The starting design is a 121-residue nanobody directed at a flavin reductase like domain-containing protein from Planctomycetota. Its CDR3 lies across a strand and a helix of the target, CDR2 and the framework lean on that same helix, and CDR1 reaches the C-terminal tail. All structures and binding effects here are computed, not measured.

Target sequence: MFRRVRQGLFGRSCSVSDSDFQKSSSEVIGSILGRIPSGLFVITWQEQAVDKTMLTSWLMQAGFNPPSISIAVGDGRRFLSAVGSGNFRFVINVLSENQRSLLGKFGKPPARDDEPFSGLDIRRSPCGAGILRDSVGWMECRARPAFLPAATEQSNGDHAIVVADVLAAERSSEGTPIVHLRKSGLHY

Starting nanobody: QVQLVESGGGLVQAGGSLRLSCAASGRLFNIIAMGWFRQAPGKEREFVAVVMVSDGVTDYAHSVKGRFTISRDNAKNTVYLQMNSLKPEDTAVYYCAVLQEDPGLGPEMYWGQGTQVTVSS

A model of the two together, with the target as the first chain:
């Protein structure tokens, strides 16, 4: 908890009444959160030589040295269990605007015995994970331990943050990545 | 608890037209895309058309490009597929699909029950 700044620093006039300040509603907060552009990505990995995939959108660069990314992952996703196993590697495929036809294939939860790459010509990364041809590019990453946001009275920890170091990468083309906006960043 | 209800399927002669519609309701959250897929007997479900919600960009399977048009009604969370110049090979069950950002899960695809389209020669 941070200490309050003293009112004297702002010339006392900053001791304003509630009539001079309106709290932001969840609608207002959501409307600006939804303006943060998001990509679409297919994360791939293997569990005992069985391919797993996850379509995700909340992915951002997290650092330069080493090159790293962050991913906000919904609580209860299989990906988080894989991160928890330690020494976990996976691939991020950056979807291009020409790959919208694949959204149906990767947008459903993977079944235990599903063949997620059925009908696709794919490559394999050094860790064995699937690389989608014709994507903007791909990155093989090593996960750090997952980080959960601090719980609050109203929060059940809806997402974990995974930071991962980029170990290998390839740019496949000069293609344009898919980018999308949301109506609200908080709820319907 | 996302519900997708397709309508407009049926029997039509080759060269004819049909218009499918799909209304999304229930626990809706930030919809990323709406689309149509189809499954002919003995084949895997295949992509037909998609519209991206944020910018309205559309895309189509090669086999239907120029004959089918996807559109949506922003106010009603409803997507349409206008199918013209129908061929017997368009015979399939047509599924509506919605990709949305689910709380706690991220992007998730939801499917309708499907509507039969039969094109007679």
């Amino acid at each position: 908890m941070f200490r309050r700044v003293r009112q004297g620093l702002f010339g006392r006039s900053c001791s304003v009444s509630d009539s001079d300040f309106q709290k932001s509603s969840s609608e207002v907060i959501g409307s600006i959160l939804g303006r943060i552009p998001s990509g679409l990505f297919v994360i791939t990995w293997q569990e005992q030589a069985v391919d797993k995939t996850m379509l995700t959108s909340w992915l951002m660069q997290a650092g330069f040295n080493p090159p790293s990314i962050s991913i906000a992952v919904g609580d209860g996703r299989r990906f988080l269990s894989a991160v928890g196993s330690g020494n976990f590697r996976f691939v991020i495929n950056v979807l291009s605007e020409n790959q919208r036809s694949l959204l149906g294939k990767f947008g459903k939860p993977p079944a235990r015995d599903d063949e997620p790459f059925s009908g696709l010509d794919i490559r394999r990364s050094p860790c064995g994970a699937g690389i989608l041809r014709d994507s903007v590019g791909w990155m093989e990453c090593r996960a750090r331990p997952a980080f959960l946001p601090a719980a609050t009275e109203q929060s059940n920890g809806d997402h974990a943050i995974v930071v991962a170091d980029v170990l290998a990468a390839e740019r496949s083309s000069e293609g344009t990545p898919i980018v999308h906006l949301r109506k609200s960043g908080l709820h319907y | 608890q996302v519900q997708l209800v397709e309508s407009g399927g049926g029997l039509v002669q080759a060269g004819g037209s049909l218009r499918l519609s799909c209304a999304a309701s229930g626990r809706l959250f930030n919809i990323i895309a709406m689309g149509w897929f189809r499954q002919a007997p003995g084949k895997e479900r295949e992509f037909v058309a998609v519209v991206m919600v944020s910018d309205g960009v559309t895309d189509y399977a090669h086999s239907v490009k120029g004959r089918f048009t996807i559109s949506r009604d922003n106010a009603k969370n409803t997507v349409y597929l206008q199918m013209n110049s129908l061929k017997p090979e368009d015979t399939a069950v047509y599924y509506c699909a919605v990709l949305q950002e689910d709380p706690g899960l991220g992007p998730e695809m939801y499917w309708g029950q499907g509507t039969q389209v039969t094109v007679s020669s």

Numbering runs sequentially along each chain, not by an antibody scheme. Mutations are always in the nanobody, and each variant is built on and compared with the current lead, initially the starting design.

## Positions 27 and 107

Claim: R27W with P107D makes a better binder. Agree or disagree? Disagree; predicted binding is worse. In CDR1, R27 only grazes target Y188, while CDR3's P107 rests on target L55 and T56. The variant has no reliable pose. Aspartate may suit that partly greasy surface poorly, but either mutation could be responsible.

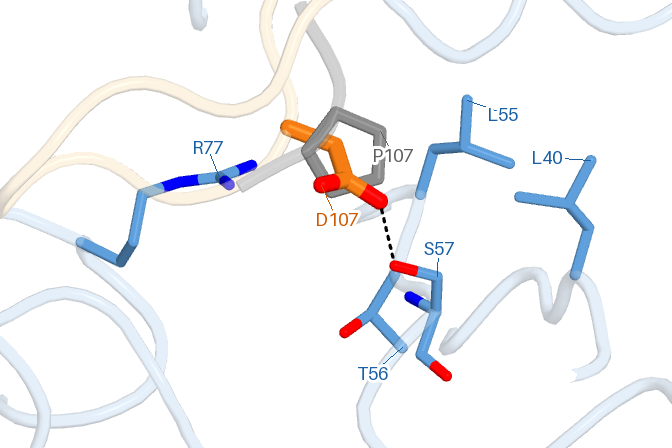
P107D near target L55, T56 and S57, with the old side chain in gray, the new one in orange and target residues in blue. In every panel, a dashed line is a polar contact in that particular model; a bond that most other predictions lack is treated as absent in the text.

## Position 27 alone

Is R27Y bad news for binding? Yes, predicted binding suffers. The model cannot place this variant with confidence, and the arginine's faint contact with target Y188 does not explain why.

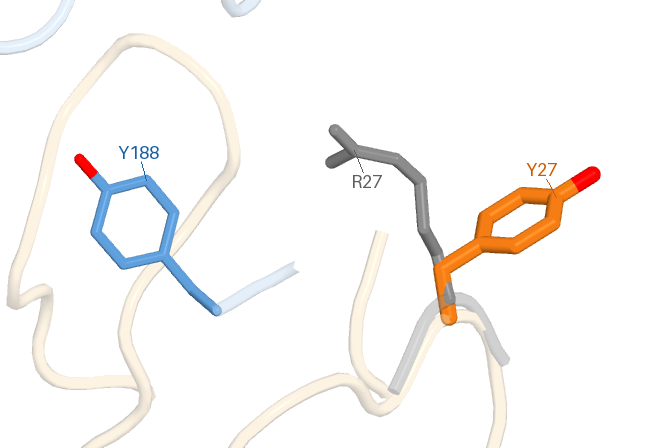
R27Y beside target Y188.

## Position 99

Should L99M be considered a gain-of-binding variant? No, it is predicted to lose binding. L99 in CDR3 sits against target L55 and L103, bridging strand and helix. With methionine the pose becomes uncertain, suggesting that leucine's compact, branched shape matters as well as its hydrophobicity.

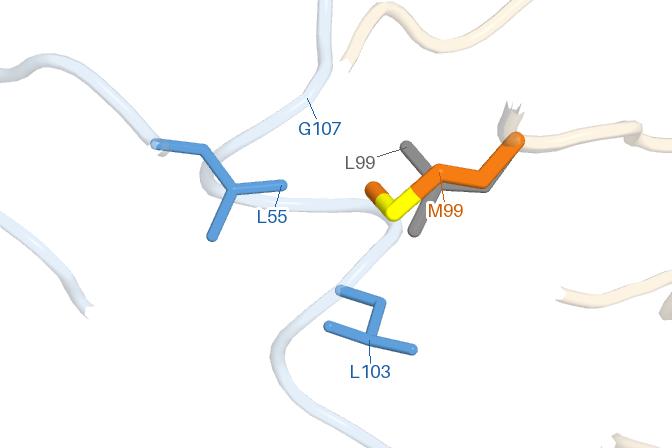
L99M near target L55, L103 and G107.

## Position 109

Is M109S worse at binding than the current lead? No, it is predicted to be better, and it becomes the lead. This CDR3 methionine lies against target L103, G104 and G107. Serine gives up L103, keeps the backbone hydrogen bond to G107, touches K108 and adds a hydrogen bond to the target's G104 backbone. Glycines leave the helix backbone exposed, which probably suits a small hydroxyl side chain.

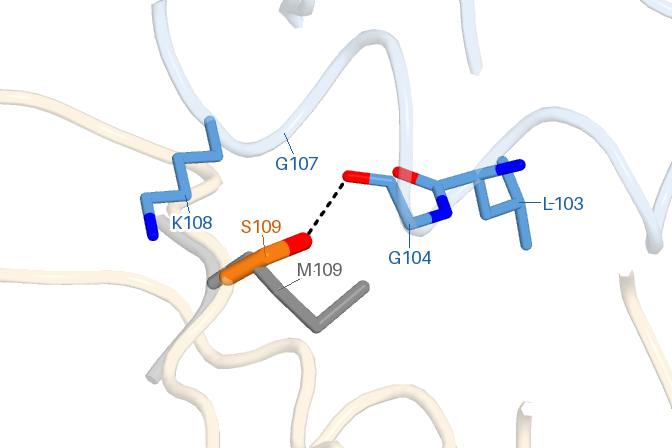
M109S with target L103, G104, G107 and K108.

## Positions 29 and 101

What do F29L and E101W do to binding? They weaken it sharply in the prediction. F29 in CDR1 rests on target Y188, and E101 in CDR3 hydrogen-bonds to target S57. Tryptophan cannot accept a hydrogen bond as glutamate does and needs much more room, though without a trustworthy pose that explanation is tentative.

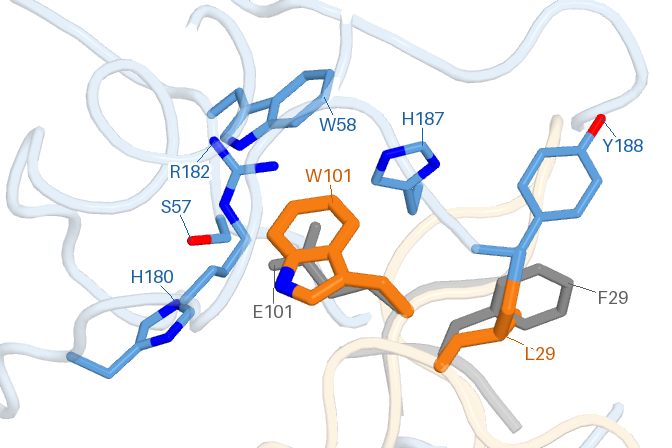
E101W and F29L near target S57, R182 and Y188.

## Positions 50 and 102

Claim: V50F with D102L improves on the lead. Agree or disagree? Disagree; computed binding is far worse. V50 in CDR2 touches target R100, while D102 in CDR3 just brushes target Y188. No dependable pose emerges. Phenylalanine might crowd the helix, but the two effects cannot be separated.

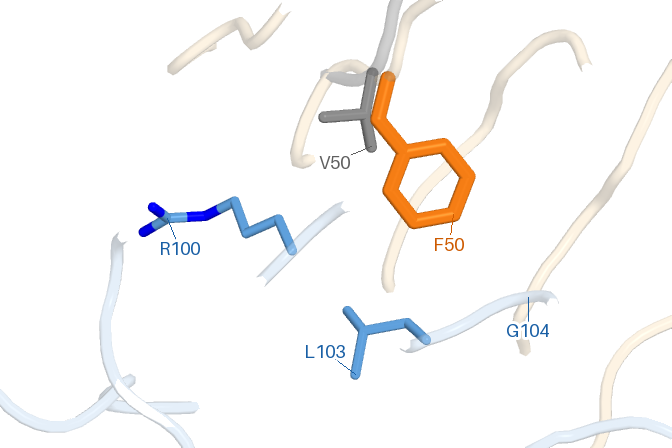
V50F near target R100, L103 and G104.

## Positions 29 and 52

Does F29Y with M52Y spell trouble for binding? Yes, predicted binding falls steeply. F29 contacts target Y188, and CDR2's M52 lies along target R100 and L103. The variant's placement is uncertain. A rigid ring may fit that helix less well than flexible methionine, though the added hydroxyl at 29 could also matter.

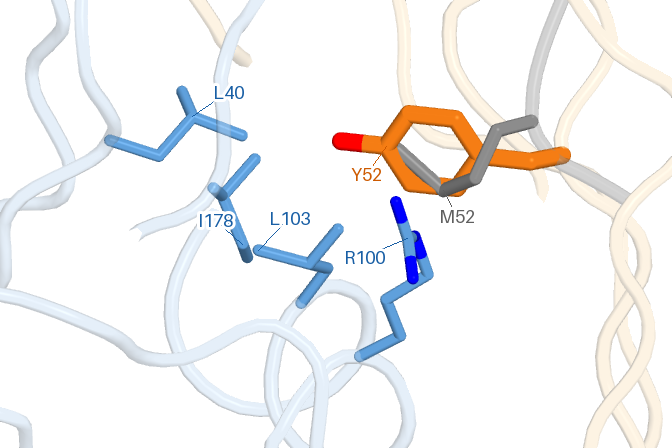
M52Y near target R100, L103 and I178.

## Positions 30 and 52

Should N30S with M52L count as a gain of binding? No, the model predicts a large loss. N30 in CDR1 hydrogen-bonds to the backbone of target K183, S184, H187 and Y188, while M52 covers target R100 and L103. Both replacements have less reach, but with no reliable pose, neither can be singled out.

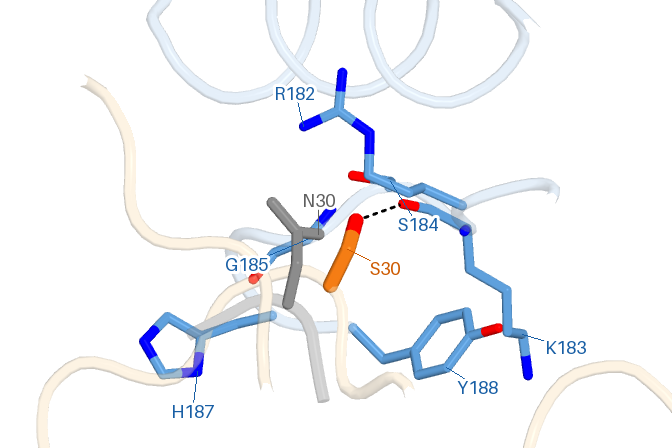
N30S beside the target's tail, including R182, K183, S184 and Y188.

## Positions 105 and 108

Is L105R with E108T worse than the lead? No, it is predicted to bind better, and both CDR3 mutations carry forward. Position 105 keeps its backbone hydrogen bond to target R77 and trades contact with target G76 for P109. Threonine at 108 also settles against target P109, giving up glutamate's salt bridge to R77. Nanobody P107 gains target L40, while backbone bonds from the loop to target D75 and R77 are lost.

The new packing may outweigh those losses and the like charges of nanobody R105 and target R77. Neither mutation can claim the credit alone.

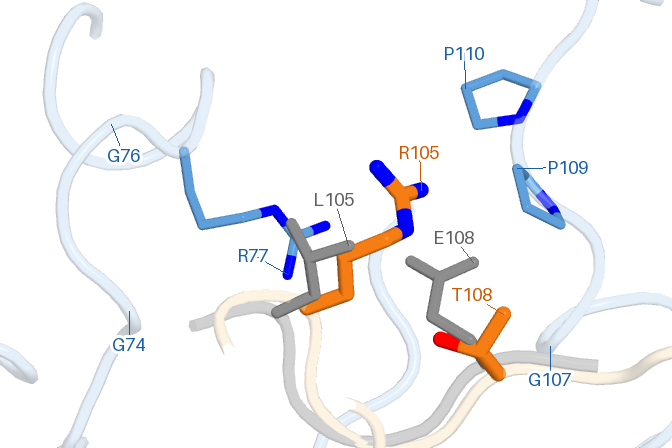
L105R and E108T near target G76, R77 and P109.

## Position 105 alone

What does R105Y do to binding? It weakens predicted binding, so arginine stays. Tyrosine keeps the backbone bond to target R77, packs against that residue and removes the charge repulsion. However, it loses target P109, and nanobody S54 loses target L181. Despite small gains elsewhere, this hints that reaching P109 matters more than relieving the repulsion.

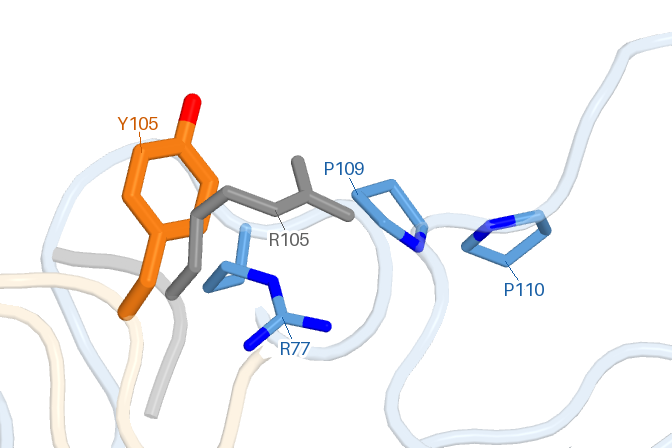
R105Y with target R77, P109 and P110.

## Positions 29 and 99

Claim: F29L with L99Y makes a better binder. Agree or disagree? Disagree; it is predicted to bind far worse. The pair removes the ring touching target Y188 and puts a larger one where leucine meets target L55 and L103. The pose is unresolved, so crowding at 99 is only a possibility.

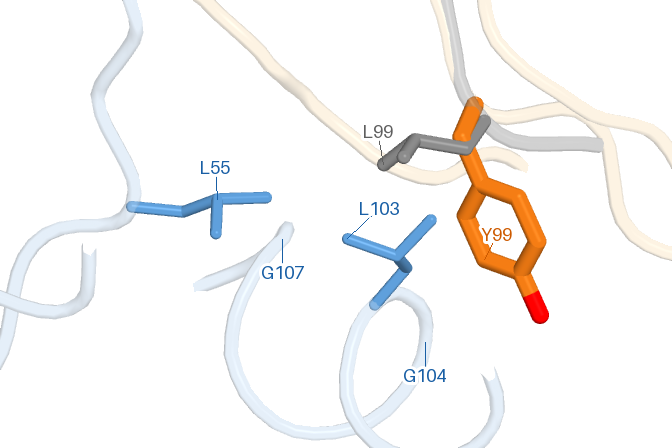
L99Y near target L55, L103, G104 and G107.

## Another pair at 29 and 52

Is F29P with M52D bad news? Yes, modelled binding drops a long way. Proline still touches target Y188, and aspartate forms a salt bridge with target R100. But methionine's packing on R100 and L103 disappears, as do nanobody N30's bonds to target K183 and Y188. The salt bridge apparently cannot offset the lost hydrophobic contact, a disturbed CDR1, or both.

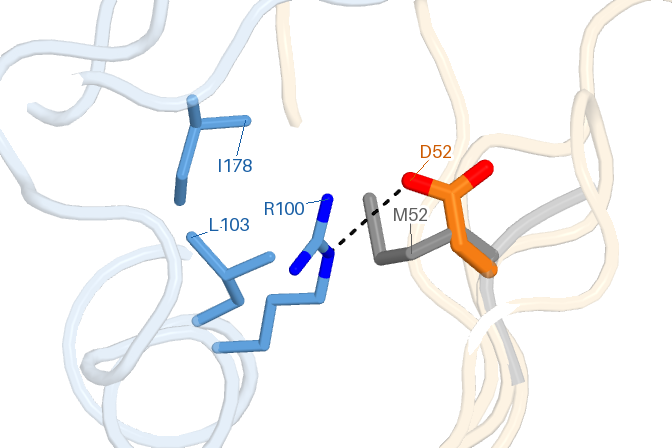
M52D near target R100, L103 and I178.

## Position 99 alone

Should L99Y by itself be considered a gain-of-binding variant? No, it loses heavily in the prediction, again without a credible pose. This mutation is enough to account for the drop seen alongside F29L. Together with L99M, it suggests that the space by target L55 and L103 closely matches leucine.

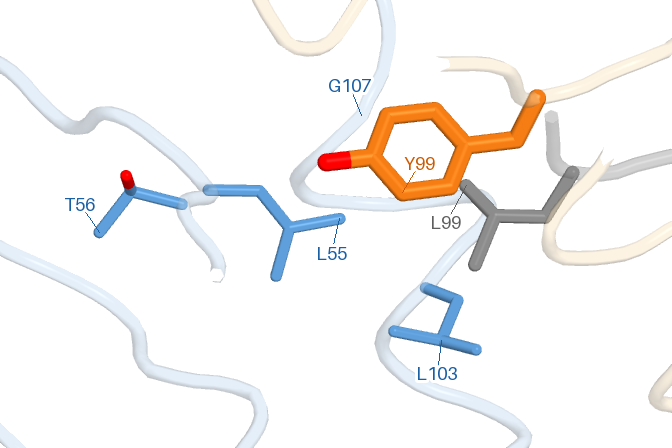
L99Y with target L55, T56, L103 and G107.

## Positions 29 and 104

Is F29L with G104A worse than the lead? No, predicted binding is comparable, and the lead is unchanged. Leucine keeps contact with target Y188 and adds H187. In CDR3, alanine only skims target G74 and R77, much as glycine does, and nanobody R105 gains packing on R77. Position 29 seems not to need a ring, which points to E101W as the likelier problem in that earlier pair.

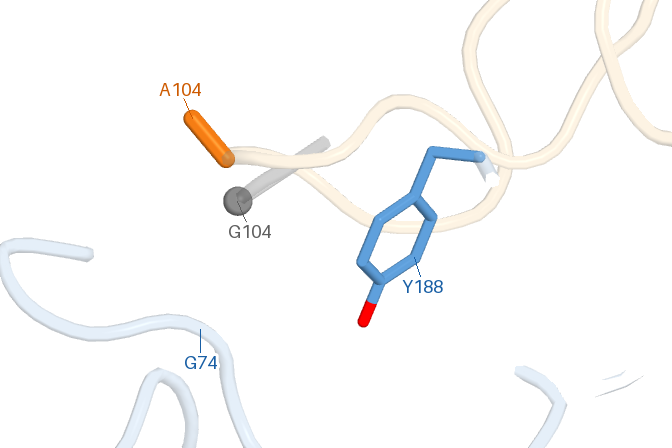
G104A near target G74 and Y188.

## Positions 106 and 109

What do G106V and S109L do to binding? They greatly weaken it in the model, leaving the pose in doubt. Nanobody G106 hardly touches target R77 and Y188, but S109 hydrogen-bonds to the backbone of target G104 and K108. Leucine lacks that hydroxyl, and valine may restrict the CDR3 turn. Either could contribute.

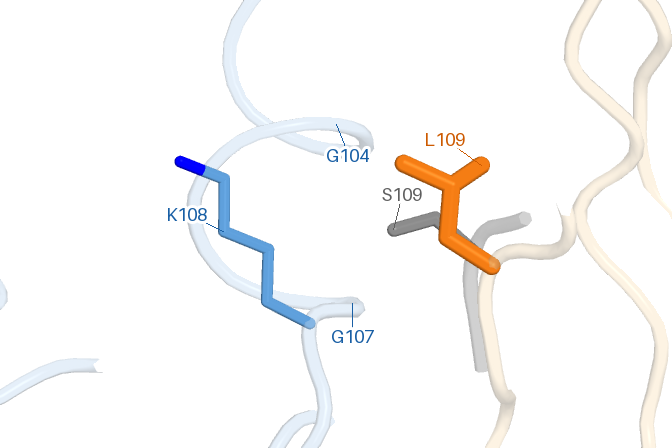
S109L beside target G104, G107 and K108.

## Positions 30 and 104

Claim: N30S with G104K beats the lead. Agree or disagree? Agree; it is predicted to bind better and takes over. Serine keeps contact with target R182 and the bond to S184's backbone, but sheds asparagine's other bonds to the tail. Lysine only grazes target G74 and R77. Nanobody E101 and P103 leave target Y188, while E101 gains target R182 and P107 gains target S57.

CDR3 may be seated better, though the contacts do not clearly explain the gain or assign it to one mutation. Serine's acceptability here makes M52L the stronger suspect in its earlier pairing.

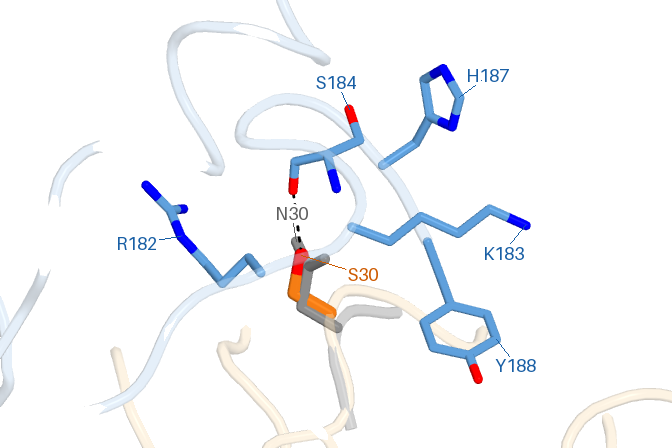
N30S with target R182, K183, S184, H187 and Y188.

## What this target wants

The best design carries N30S, G104K, L105R, E108T and M109S. It is predicted to bind far better than the start, with a confidently modelled interface.

Final nanobody: QVQLVESGGGLVQAGGSLRLSCAASGRLFSIIAMGWFRQAPGKEREFVAVVMVSDGVTDYAHSVKGRFTISRDNAKNTVYLQMNSLKPEDTAVYYCAVLQEDPKRGPTSYWGQGTQVTVSS

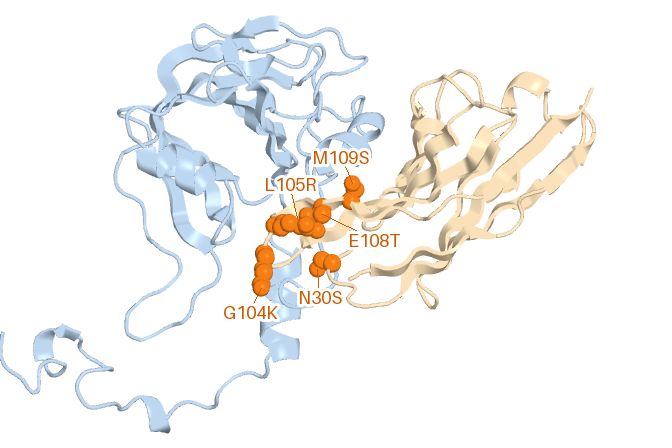
The final complex, with the target in pale blue, the nanobody in pale orange and the side chains that differ from the start as orange spheres.

The predictions favor a closely fitted hydrophobic center: nanobody L99 against target L55 and L103, M52 along target R100 and L103, and P107 over target L40, L55, T56 and S57. Around it, they favor small polar S109 against the target's exposed helix backbone, E101 bonding to target S57, and the R105 and T108 pair against target P109. Nanobody S30 and K104 are favored together. Untested support comes from nanobody I32 on target L40 and H180, and from V57, F47 and W111 along the helix.

The predictions argue against methionine or tyrosine at 99, aromatics at 27 and tyrosine at 105. More tentatively, since these changes come only in pairs, they discourage replacing M52, adding bulk at 50, 101 or 106, and putting aspartate at 107 or leucine at 109. Close fit appears to count for more on this surface than an extra salt bridge.